Designing a nanobody against the flagellar protein FliT

Target, FliT from Betaproteobacteria: MAASDFEAYSALSVCVTKMLSAAQAQDWDNMLLQAQLFAELSANLPMIQWGALTGLEQQQLAELLQKCNQDVEELEQKAVTQRGELATLLQNMHNTGKLQRAYDV

Starting nanobody: DVQLVESGGGLVQAGGSLRLSCAASGFTFSNAYMYWGRQAPGKGREWVSGIIPDGGGPAYASSVKGRFTISRDNAKNTLYLQMNNLKPEDTALYYCAKIGQNPFFLVYWGQGTQVTVSS

Backbone model:
């Protein structure tokens, strides 16, 4: 696997970790920034060519992806628990004009 | 509706053997990278062994190499782990997992089957 491909998945994993840390600290501005970065990284992920990986590379990538998925599951649980914070996030987005132009047609 | 259902776990004495099976459904099994992982009490999940879609190039963690053998039967949508010369440190919940190309759901894993190795 090319080093740039591993870096792409590693950056996604770091992004999720930052989203989780931001949610824990109730830093919703930073969580939104990381969510945008997550969307950009997700759109550009390369296909994984498992057959080209050594056993060590397979292990490293599989463990990275599994940790990323576990962090996403934890983030989802925190979002359910913090539903009042989600209402605040939507209001903050509205106040900054991001959702100001709702469909009024 | 991805389903991964593990079986074959149990209590075994050190030096013994077990064969785990993972029945898969809800996806094209023959196209998926599959692996076995395990989680010992109080520890994180550990990758144990992986196998590419065509069955070639199985890979193993250093702690199990030479003792464990991963295989797949693409006609039966089943993943296997033959575990020989089991040790107490192999005690864990063993689960199978698939890795797809979907960015949000890159890994899907089953509930697991318990393996307990007594000394």
């Amino acid at each position: 696997m090319a080093a740039s491909d591993f870096e792409a998945y590693s950056a996604l994993s770091v992004c999720v970790t930052k989203m989780l840390s931001a949610a824990q600290a109730q830093d919703w501005d930073n969580m939104l920034l990381q969510a945008q970065l997550f969307a950009e990284l997700s759109a550009n992920l390369p296909m994984i060519q498992w057959g080209a990986l050594t056993g060590l590379e397979q292990q490293q990538l599989a463990e990275l992806l599994q940790k990323c998925n576990q962090d996403v599951e934890e983030l989802e649980q925190k979002a359910v628990t913090q539903r009042g914070e989600l209402a605040t996030l939507l209001q903050n987005m509205h106040n900054t004009g991001k959702l100001q132009r709702a469909y009024d047609v | 509706d991805v389903q991964l259902v593990e079986s074959g776990g149990g209590l075994v004495q050190a030096g013994g053997s077990l064969r785990l099976s993972c029945a898969a459904s809800g996806f094209t099994f023959s196209n998926a990278y599959m692996y076995w992982g395990r989680q010992a009490p109080g520890k994180g999940r550990e990758w144990v062994s992986g196998i590419i879609p065509d069955g070639g190039g199985p890979a193993y963690a250093s702690s199990v190499k030479g003792r464990f053998t991963i295989s797949r039967d693409n006609a039966k949508n089943t993943l296997y782990l033959q575990m020989n010369n089991l040790k107490p440190e192999d005690t864990a919940l063993y689960y199978c997992a698939k890795i797809g190309q979907n960015p949000f759901f890159l890994v899907y894993w089953g509930q697991g089957t318990q393996v307990t190795v007594s000394s």

The site on FliT is mostly helical. Nanobody CDR1 and CDR2 meet target W50, G51, Q58, A62 and Q66, while CDR3 reaches hydrophobic target residues including F38, L45 and L65. Framework residues R45, W47, Y95 and W109 lie along the target stretch from Q59 to E73.

Residues are numbered sequentially along each chain, without an antibody numbering scheme, and every mutation is in the nanobody. All structures and effects on binding are computed rather than measured. Each step is compared with the baseline, the best design up to that point.

1. Y33G removes a CDR1 tyrosine that rests against target W50 and Q58 and hydrogen-bonds to Q58. The variant is predicted to bind much more weakly and is set aside. It has no reliable modelled pose, but glycine can supply neither the ring nor the hydroxyl, which probably explains the loss.

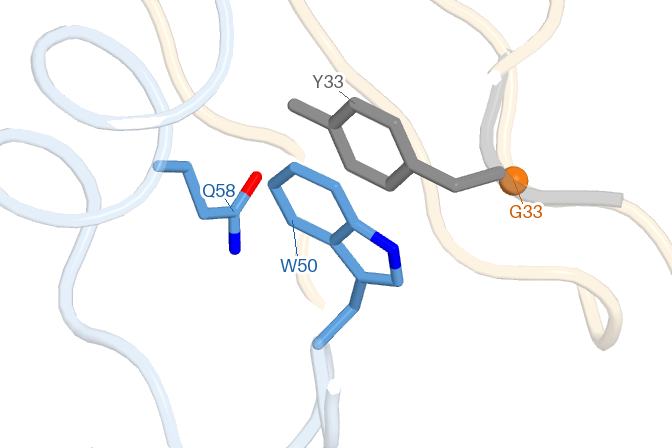
Y33G is overlaid on the earlier pose, with the old side chain in gray, the new residue in orange and target W50 and Q58 in blue. The close-ups each come from a single predicted structure, whose polar contacts are dashed; a bond that most other predictions lack is treated as absent in the text.

2. P103R replaces a CDR3 proline that lies against target L45. Predicted binding is about the same, so the baseline stands. The arginine hydrogen-bonds to the backbone of L45, while nanobody Q101 loses its packing against target M47. The gain and loss may cancel.

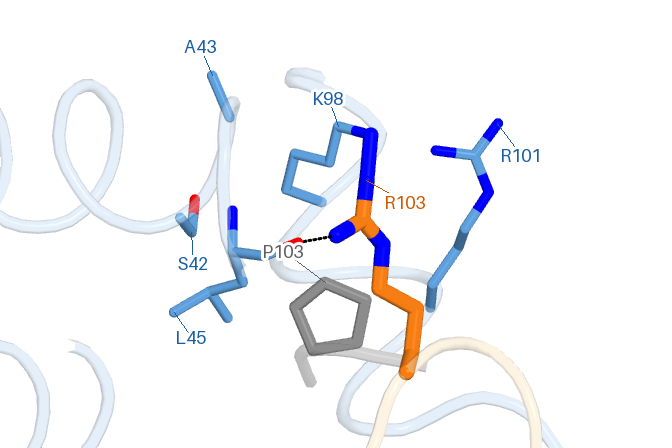
P103R is shown with target S42, A43, L45, K98 and R101, with the old binder laid onto the new pose.

3. G50S adds a small polar side chain to a CDR2 position that only grazes target Q58. This design is predicted to bind more weakly, and glycine stays. Its placement on FliT is uncertain; one possibility is that position 50 has little room for a side chain.

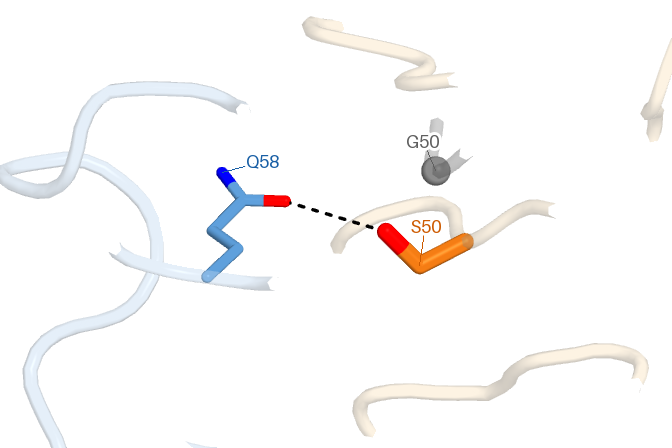
G50S is shown with target Q58.

4. Y33T puts threonine in place of the tyrosine that contacts target W50 and Q58. Much weaker binding is predicted, and the mutation is dropped. No dependable pose emerges. Threonine has a hydroxyl, but is probably too short to reach where the tyrosine does.

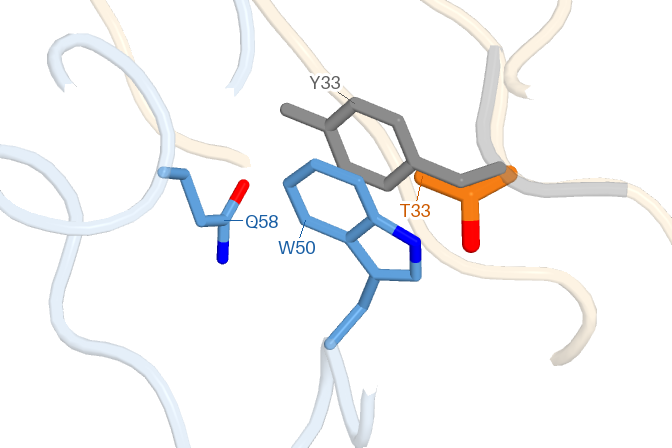
Y33T is overlaid on the earlier pose beside target W50 and Q58.

5. F104P exchanges a CDR3 phenylalanine, in contact with target F38, for proline. The variant is predicted to bind more tightly and becomes the baseline. P104 sits against a different target residue, Y9. Because proline restricts the backbone, it may favor a loop shape that fits this surface better.

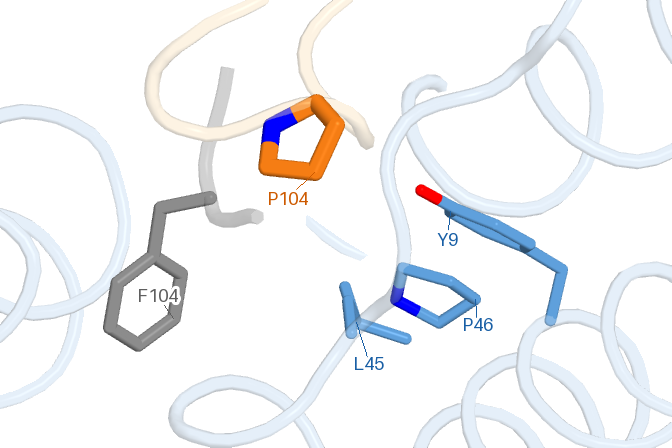
F104P is shown with target Y9, L45 and P46, with the old binder laid onto the new pose.

6. F27L changes a CDR1 residue that has no lasting contact with FliT. The prediction is essentially unchanged, and F27 is retained. Leucine makes no consistent contact either, which may explain the indifference, although nanobody W109 gains packing against target Q66.

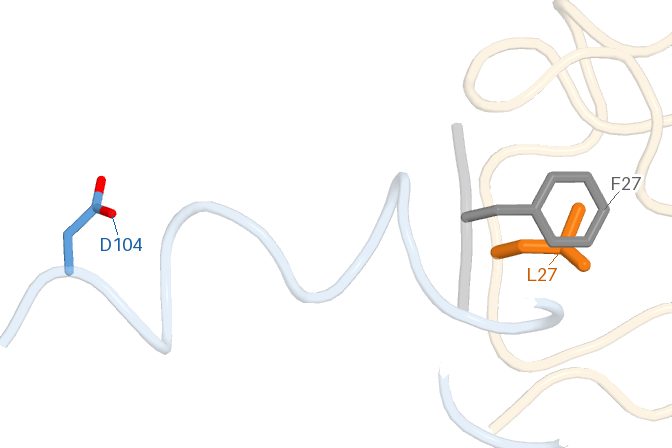
F27L is shown with target D104.

7. Y33A trims the tyrosine beside target W50 and Q58 to a methyl group. The nanobody is predicted to bind far more weakly, so the baseline holds. The complex cannot be modelled with confidence, but a methyl presumably covers too little of the tryptophan to replace a ring.

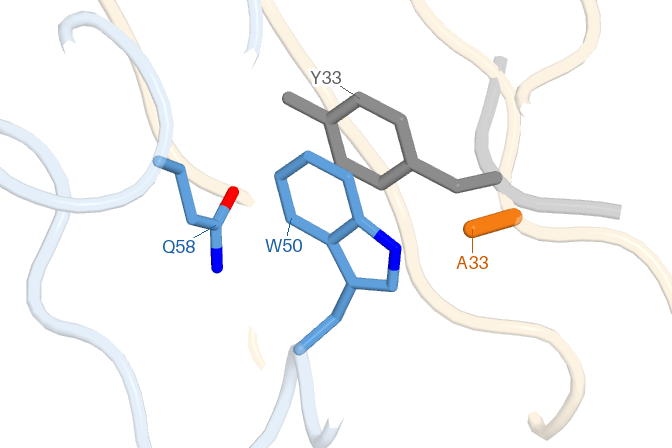
Y33A is shown with target W50 and Q58.

8. Y33S substitutes serine for the same tyrosine, with its packing on target W50 and hydrogen bond to target Q58. Predicted binding falls sharply, and tyrosine stays. The pose is unresolved. As with threonine, a hydroxyl close to the backbone seems a poor substitute for one carried on a ring.

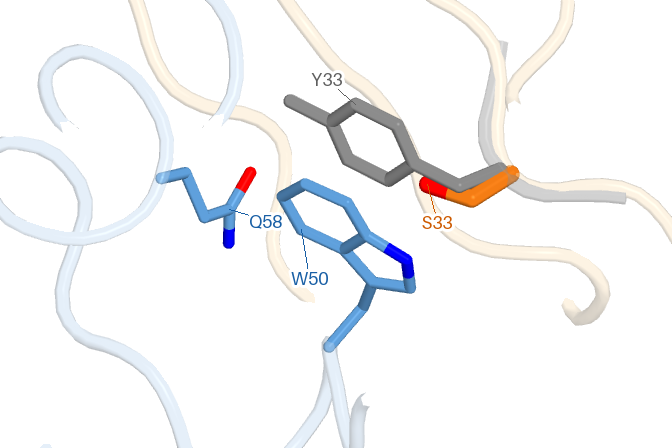
Y33S is overlaid on the earlier pose near target W50 and Q58.

9. F105M alters a CDR3 residue that, in the current baseline, nestles against target Y9, L12, S42 and L45 and makes a backbone hydrogen bond to target N69. The variant is predicted to bind about as tightly and is not adopted. Methionine keeps only a glancing contact with N69, so the contacts do not explain this tolerance.

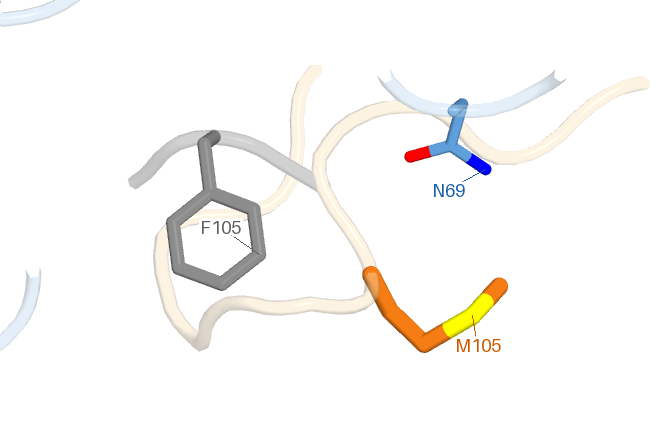
F105M is shown with target N69, with the old binder laid onto the new pose.

10. Q101P replaces a CDR3 glutamine that now only brushes target M47 and D104. Tighter binding is predicted, and P101 joins P104 in the baseline. The proline has no persistent contact with FliT. Its benefit is therefore likely to be indirect, perhaps through stiffening of the loop.

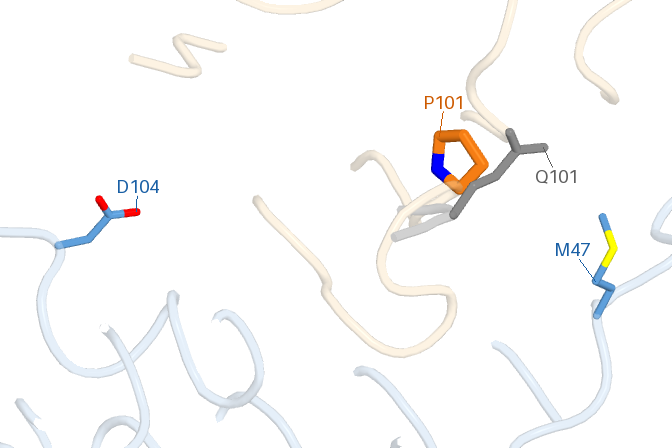
Q101P is shown with target M47 and D104.

11. F105W enlarges the ring that now meets target L12, F38, S42 and L45, at a position whose backbone hydrogen-bonds to target N69. The design is predicted to bind more tightly, and the mutation is carried forward. Tryptophan keeps that bond and the contacts with L12, F38 and L45, and packs against N69 in place of S42. Its broader ring may fill this largely hydrophobic patch better, though the methionine result suggests that a ring is not essential.

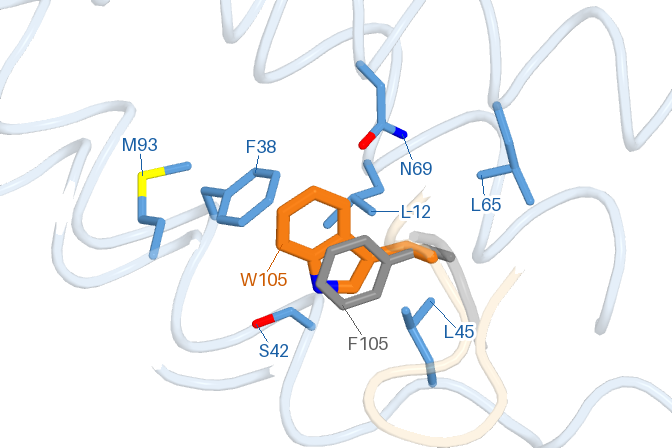
F105W is shown among target L12, F38, S42, L45, L65, N69 and M93.

12. Y33F removes only the hydroxyl from the tyrosine that lies against target W50 and hydrogen-bonds to target Q58. The variant is predicted to bind more weakly and is discarded. The ring still touches both residues, but the hydrogen bond is gone. Nanobody W47 also loses its contact with target A62 and its backbone hydrogen bond to target E63, while nanobody A59 gains contact with target G55. The penalty is milder than with the small residues, suggesting that ring and hydroxyl both contribute.

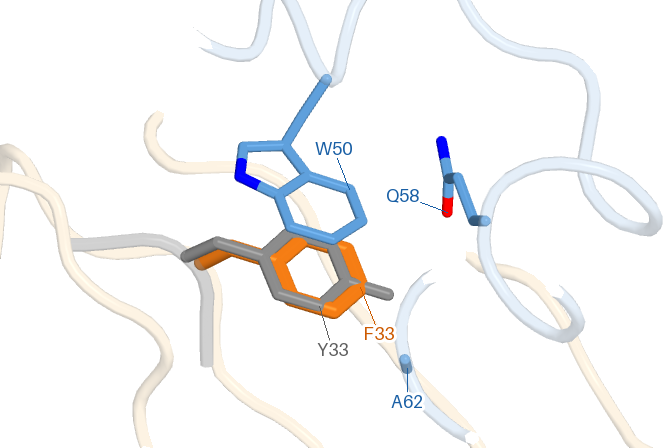
Y33F is shown with target W50, Q58 and A62.

13. F27L is tried on the current baseline, where F27 still forms no stable contact with the target. Predicted binding again stays level, and phenylalanine remains. Leucine also fails to engage FliT, consistent with a position outside the interface.

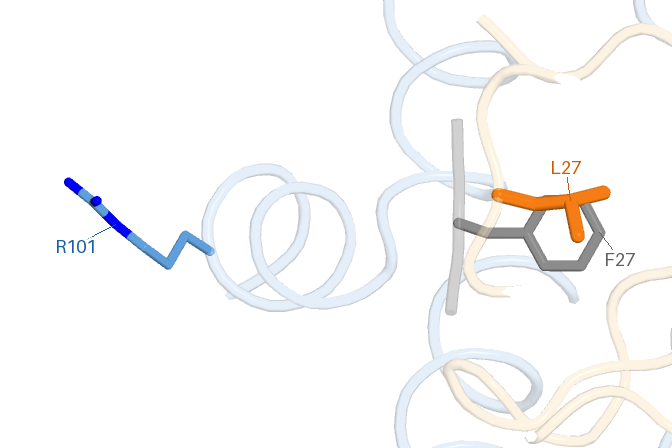
F27L is shown with target R101.

14. G50R places a long, charged side chain at the glycine that lightly touches target Q58. This nanobody is predicted to bind much more weakly, leaving the baseline as it is. There is no trustworthy pose to inspect, but a larger penalty for arginine than for serine fits the idea of a cramped position.

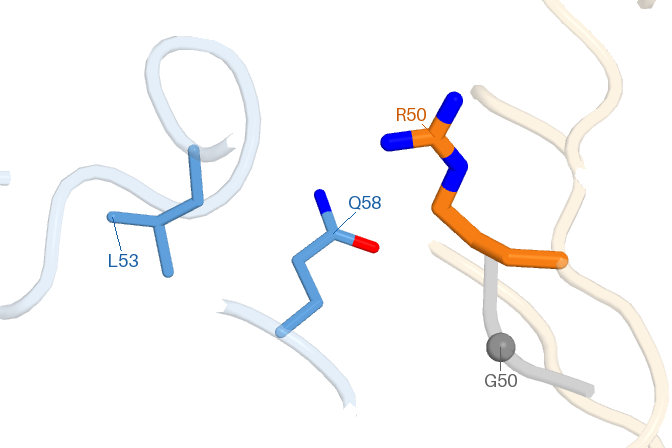
G50R is shown with target L53 and Q58.

15. G57T changes another CDR2 glycine in marginal contact with target Q58. The computed binding is much the same, and the mutation is not kept. Threonine makes no sustained target contact, so this position probably has room for it but offers it no partner.

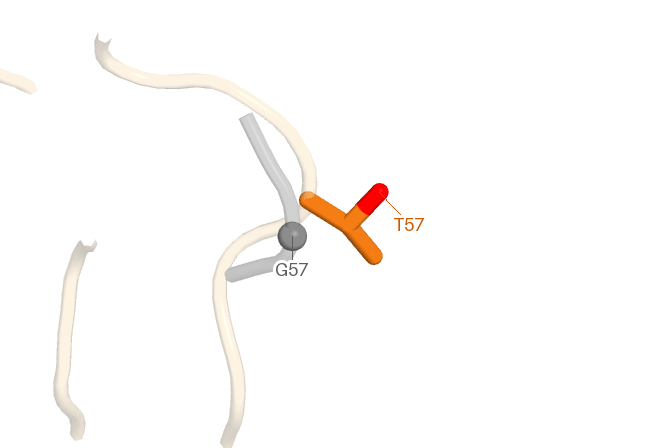
G57T is shown with no target residue close enough to be drawn.

16. Y35V shortens a CDR1 residue that covers target A62 and hydrogen-bonds to target Q66. Binding is predicted to weaken, so Y35 stays. Valine scarcely reaches Q66. Nanobody W47 loses its backbone hydrogen bond to target E63, and nanobody I99 loses contact with target L65. New packing, of nanobody A59 against target G55 and Q58 and of nanobody P104 against target I48, apparently cannot make up for the looser hold on the helix.

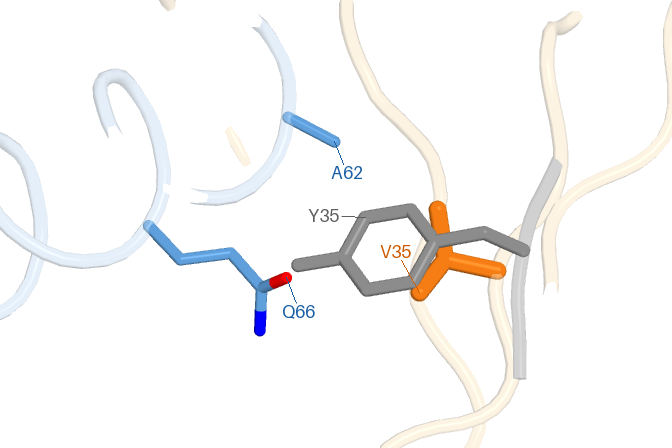
Y35V is shown with target A62 and Q66.

The best design carries Q101P, F104P and F105W, all in CDR3. It is predicted to bind much more tightly than the starting nanobody, and its interface is modelled with confidence.

Final nanobody: DVQLVESGGGLVQAGGSLRLSCAASGFTFSNAYMYWGRQAPGKGREWVSGIIPDGGGPAYASSVKGRFTISRDNAKNTLYLQMNNLKPEDTALYYCAKIGPNPPWLVYWGQGTQVTVSS

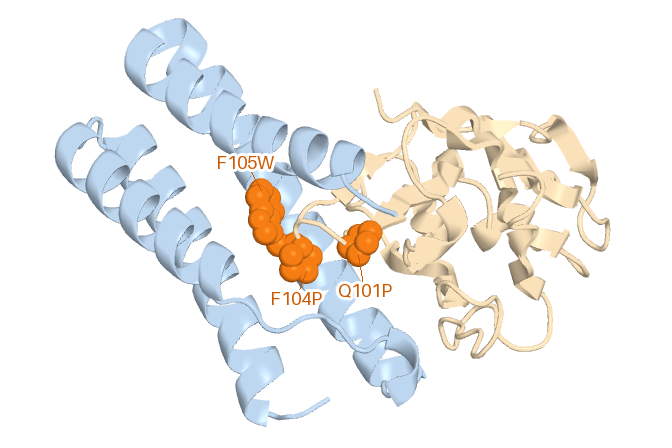
The final complex shows FliT in pale blue and the nanobody in pale orange, with the side chains introduced by Q101P, F104P and F105W as orange spheres.

Against FliT, the predictions favor two CDR1 tyrosines that combine packing with hydrogen bonding: Y33 at target W50 and Q58, and Y35 at target A62 and Q66. In CDR3 they favor a broad aromatic side chain, W105, against target L12, F38, L45 and N69, together with prolines at 101 and 104 that may shape the loop.

Other nanobody positions complete the modelled interface, though none was tested by mutation. Aliphatic I52 and I99 flank target W50, and V107 meets target L65 and N69. In the framework, aromatic W47 and W109 lie along the target helix, while R45 and Y95 engage target Q66.

The predictions argue against small residues at nanobody position 33, loss of its hydroxyl, and shortening Y35 to valine. They also favor keeping glycine at 50, where even serine is costly. The substitutions tried at nanobody positions 27, 57 and 103 offer no clear predicted gain.